# Reading a nanobody interface on GrpE

The surface this nanobody covers on GrpE from Desulfosarcina is mostly helical, with glutamates lying among hydrophobic side chains. All structures and binding effects described here come from computational prediction, with no laboratory measurement behind them.

The target sequence: MAPEKKSAVEAQDEKTAESPETTEDILSALSMAADDDKMALEAARAEARDFHDRMLRMAAELDNYKKRVAREQDDLRKFSTEKLLGQLLTVVDNLERAISSAEADSQCNKGLIEGVTLTLAETLKILAQNHVTPVESLGKPFDPVFHQAMSQEARDDMPPNTVVQEYQKGYLIHDRLLRPAMVVVSKAVQNGQTGPETVDTHV

The starting nanobody: QVQLVESGGGLVQPGRSLRLSCAASGYIDIPLRMAWYRQAPGKQRELVASILISGFIKYADSVKGRFTISRDNGKNTVYLQMNSLKPEDTAVYYCNVNFGKYWGQGTQVTVSS

Residues are numbered sequentially along each chain, without an antibody numbering scheme. Each mutant is compared with the parent sequence, meaning the best design up to that point.

## 1. Position 33

What does R33->T do in the binder's CDR1? It is predicted to boost binding, and the mutant becomes the parent sequence.

Arginine forms a salt bridge with target E103, whereas threonine offers it a hydrogen bond. Binder S50 and Y37 gain hydrogen bonds to that glutamate, Y37 through the target backbone, and binder L47 now rests against target A104. Binder S54 loses touch with target L120. The shorter side chain may let its neighbors approach, outweighing the lost charge pair.

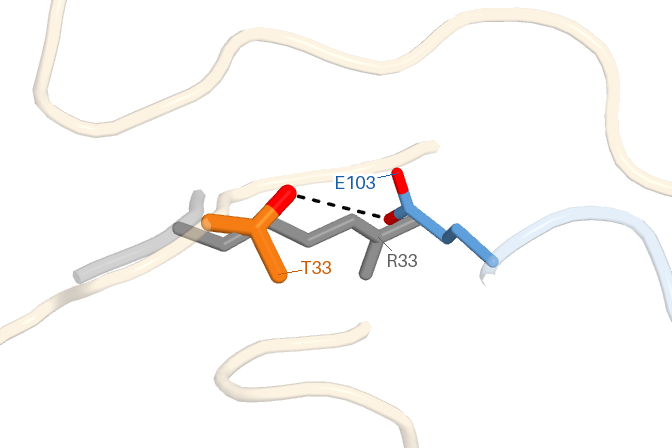
R33->T beside target E103, with the old side chain gray, the new one orange and target residues blue. These views use one predicted model apiece and draw its polar contacts as dashes; a bond that most other predictions lack is treated as absent in the text.

## 2. Positions 53, 54 and 57

How does I53->E/S54->K/I57->V fare in CDR2? It scores far below the parent sequence, with no reliable binding pose.

In the parent, binder I53 touches target A121 and binder I57 touches target L138. Binder S54 hydrogen-bonds to target E96, lies against target L124 and makes a backbone hydrogen bond with target K169. Two long, charged side chains may fit poorly in these partly hydrophobic surroundings.

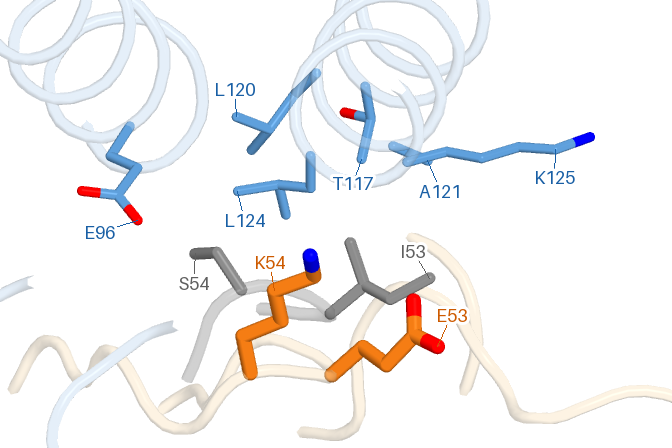
S54->K and I53->E laid onto the parent's pose, near target E96, L120, A121 and L124.

## 3. Positions 29, 33 and 58

What follows from D29->P/T33->N/K58->N? Predicted binding is about unchanged, so the parent sequence stays.

Binder position 29 has no consistent target contact either way. N33 keeps threonine's hydrogen bond to target E103, and N58 adds one to target S100, which lysine rests against. Binder K101 gains a salt bridge to target E114, but binder Y37 loses its hydrogen bond and F56 loses contact with target R97. Gains and losses may cancel.

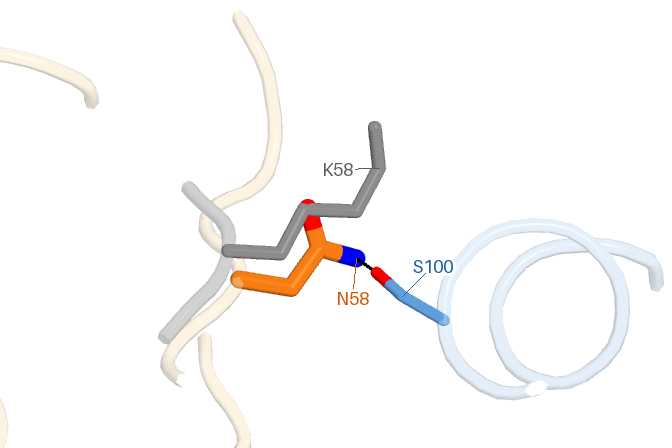
K58->N beside target S100.

## 4. Positions 32, 33 and 99

And L32->H/T33->D/F99->H, spanning CDR1 and CDR3? This mutant is predicted to diminish binding sharply, and its placement is uncertain.

The parent's L32 covers target T117 and L118, while its F99 lies against target I99, E103, I113, E114 and T117. Histidines make both positions more polar, and aspartate puts a negative charge beside target E103. Any of these could contribute.

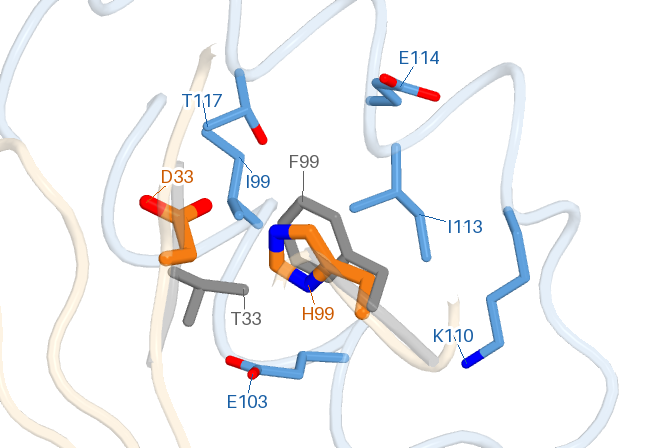
F99->H and T33->D laid onto the parent's pose, near target I99, E103, I113 and T117.

## 5. Positions 53, 55 and 99

Where does I53->A/G55->R/F99->W rank? Far below the parent sequence, without a dependable pose.

Alanine shortens the side chain that meets target A121. Binder G55 only grazes target K169, so arginine adds bulk and a like charge nearby. Tryptophan stays aromatic but may be too large for the space binder F99 occupies. These effects cannot be separated here.

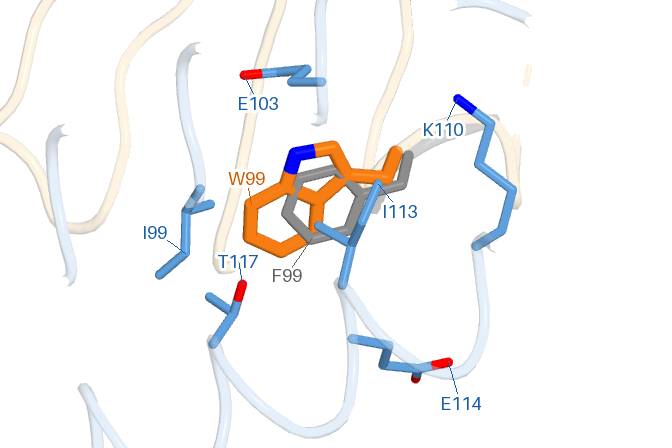
F99->W laid onto the parent's pose, among target I99, E103, I113, E114 and T117.

## 6. Positions 50, 52 and 54

What happens with S50->R/L52->M/S54->H in CDR2? Predicted binding falls steeply, and no convincing complex emerges.

The parent's S50 and S54 hydrogen-bond to target E103 and E96 respectively, and its L52 sits against target E96 and I99. Arginine could in principle pair with glutamate, but enlarging both serines may crowd an interface where short side chains already reach their partners.

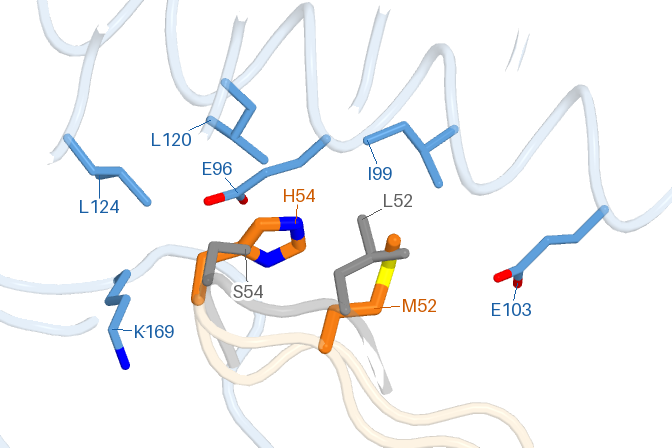
S54->H and L52->M near target E96, I99, E103, L120 and L124.

## 7. Position 99

What is the effect of F99->L alone? The mutant scores far below the parent sequence and has no trustworthy pose.

Leucine is still hydrophobic, so that property is evidently insufficient. The broad, flat phenyl ring probably spans target I99, I113 and T117 in a way that a smaller, branched side chain cannot. As a single mutation, this ties the loss to binder position 99.

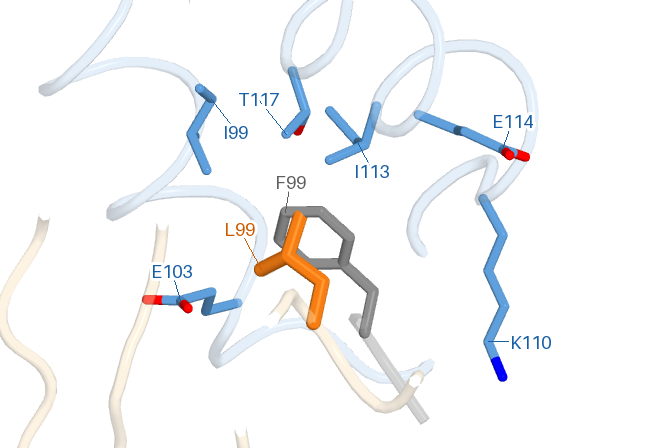
F99->L among target I99, E103, I113, E114 and T117.

## 8. Positions 50, 56 and 99

How does S50->N/F56->H/F99->E compare? It is predicted to diminish binding greatly, leaving the pose unresolved.

Glutamate at binder position 99 replaces the ring with a negative charge near target E103 and E114, where repulsion is likely. Histidine alters the binder ring lying across target E96, R97 and S100, and N50 may not reproduce serine's hydrogen bond to target E103.

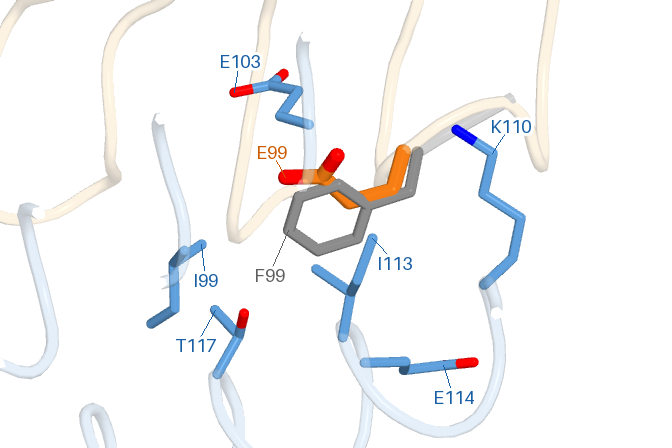
F99->E laid onto the parent's pose, near target I99, E103, I113 and E114.

## 9. Positions 30, 54 and 99

What about I30->W/S54->N/F99->M, one mutation in each CDR? It lands far below the parent sequence, with no settled placement.

Binder I30 merely brushes target L118, and tryptophan adds considerable bulk there. Asparagine may outgrow serine's place beside target E96. Methionine, like leucine, is hydrophobic without a ring, which might be enough to explain the loss.

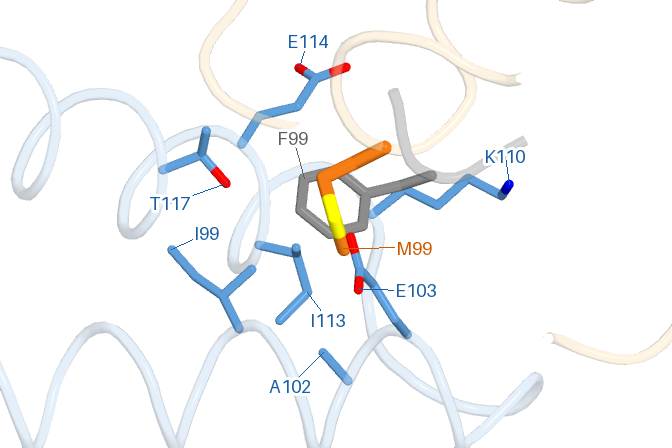
F99->M among target I99, E103, I113, E114 and T117.

## 10. Position 56

What does F56->T do in CDR2? It is predicted to diminish binding by a wide margin.

Threonine gains a hydrogen bond to target E96 but gives up the ring's packing across target E96, R97 and S100. Binder T33 and Y37 also lose their hydrogen bonds to target E103, and binder L47 leaves target A104. The ring apparently steadies contacts well beyond its own.

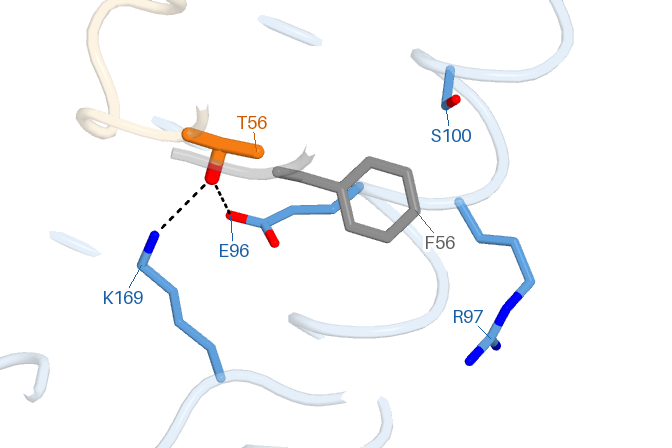
F56->T near target E96, R97, S100 and K169.

## 11. Positions 54, 56 and 57

How does S54->V/F56->Y/I57->T turn out? It scores far below the parent sequence, and the pose is unreliable.

Valine removes the binder hydroxyl beside target E96, and threonine makes the contact with target L138 smaller and more polar. Tyrosine preserves the ring at binder position 56, making it the less obvious suspect, though nothing is isolated here.

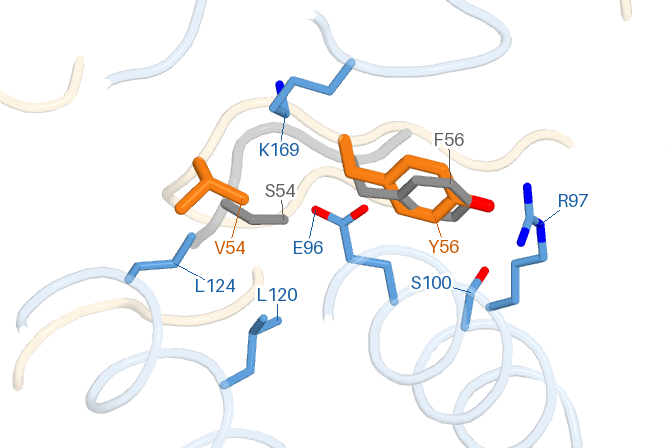
S54->V and F56->Y laid onto the parent's pose, near target E96, R97, S100 and L124.

## 12. Positions 33, 56 and 58

What comes of T33->N/F56->S/K58->N? A large drop in predicted binding, with no credible pose.

Both asparagines are tolerated in mutant 3, where they hydrogen-bond to target E103 and S100. That points to F56->S, which, like F56->T, removes the ring covering target E96, R97 and S100.

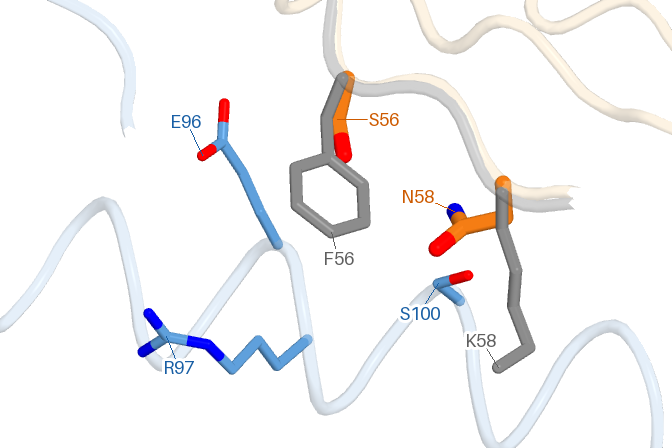
F56->S and K58->N laid onto the parent's pose, near target E96, R97 and S100.

## 13. Positions 52, 56 and 57

Where does L52->F/F56->M/I57->L fall? It scores far below the parent sequence and cannot be placed with confidence.

All three positions stay hydrophobic, but their shapes change. Phenylalanine may crowd target E96 and I99, methionine lacks a flat face for target R97 and S100, and leucine branches differently beside target L138.

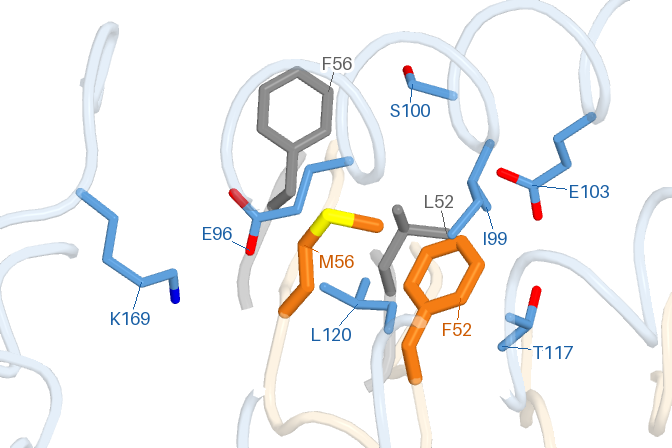
F56->M and L52->F near target E96, I99, S100 and E103.

## 14. Positions 31, 56 and 58

What does P31->I/F56->Y/K58->N bring? It is predicted to boost binding, and all three mutations pass into the new parent sequence.

Binder Y56 keeps the ring's contacts with target E96, R97 and S100, and N58 adds a hydrogen bond to target S100. Binder L47 gains contact with target E103 as binder Y37 loses its bond there. Position 31 makes no lasting contact before or after. Mutant 3 has the same N58 bond without improving, so the contacts do not reveal which mutation matters.

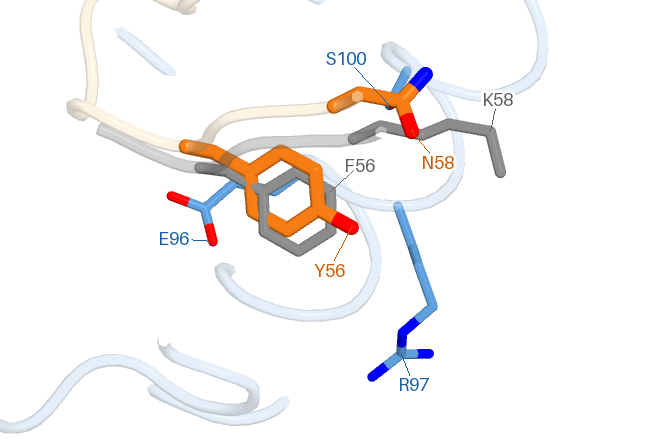
F56->Y and K58->N beside target E96, R97 and S100.

## 15. Position 52

How does L52->V fare in CDR2? It scores below the parent sequence, which is retained.

Valine still touches target I99 but no longer reaches target E96, and binder T33 loses its hydrogen bond to target E103. Binder S54 gains contact with target L120, and binder N58 bonds to the backbone of target S100. These gains apparently do not make up for leucine's longer reach.

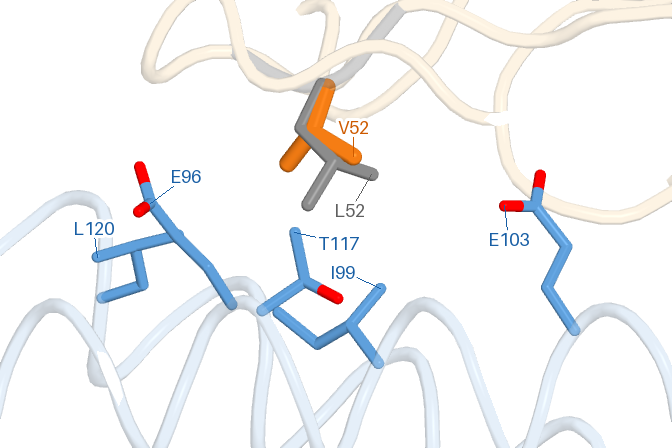
L52->V near target E96, I99, E103 and L120.

## 16. Positions 32, 54 and 99

And L32->V/S54->R/F99->L? This mutant is predicted to diminish binding severely, with no well-defined pose.

Valine shortens the binder side chain lying on target E114, T117 and L118, and arginine may crowd target E96 and L124. F99->L causes a large loss alone in mutant 7, so the other two mutations cannot be judged.

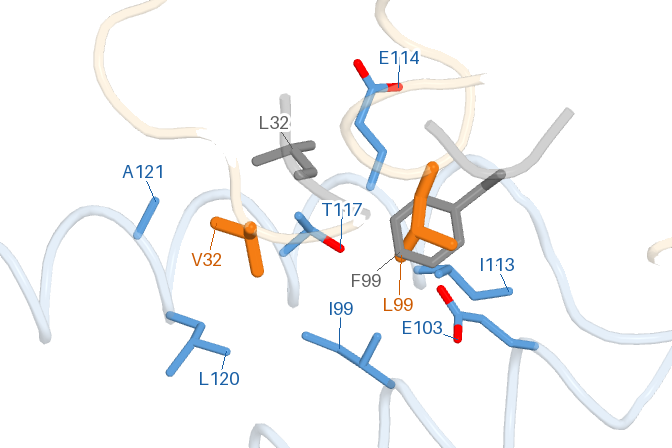
F99->L and L32->V near target I99, I113, E114 and T117.

## What this target wants

The best design is mutant 14, carrying P31->I/R33->T/F56->Y/K58->N. It scores far above the starting nanobody and has a confidently predicted interface.

Its sequence: QVQLVESGGGLVQPGRSLRLSCAASGYIDIILTMAWYRQAPGKQRELVASILISGYINYADSVKGRFTISRDNGKNTVYLQMNSLKPEDTAVYYCNVNFGKYWGQGTQVTVSS

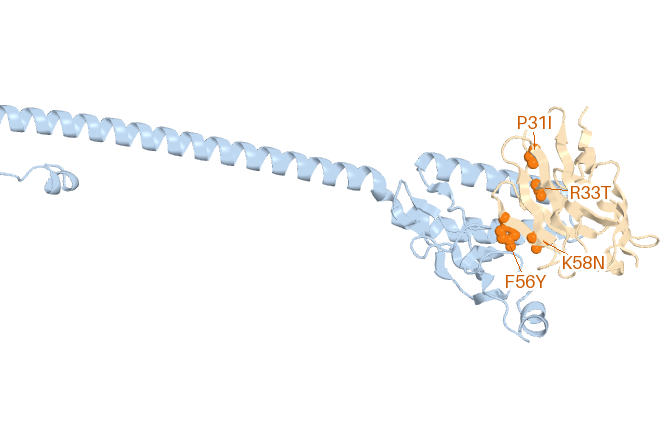
The whole final complex, with the target pale blue, the binder pale orange and side chains that differ from the start as orange spheres.

The predictions favor two aromatic anchors on the binder: phenylalanine at 99, against target I99, I113 and T117, and tyrosine or phenylalanine at 56, across target E96, R97 and S100. At binder position 52, leucine is preferred to valine for reaching both target E96 and I99.

Around these, the models favor compact hydrogen-bonding side chains: threonine, or possibly asparagine, at 33 and serine at 50 for target E103, and serine at 54 for target E96. Asparagine at 58 suits target S100. Binder L32, L47 and I53 supply further hydrophobic packing. Support for keeping L32, S50, I53 and S54 is indirect, since they change only in combinations.

The predictions argue against removing either ring, shortening binder L52 or restoring the long arginine at 33. Enlarging the binder's interface serines and placing acidic side chains near the target's glutamates also look risky.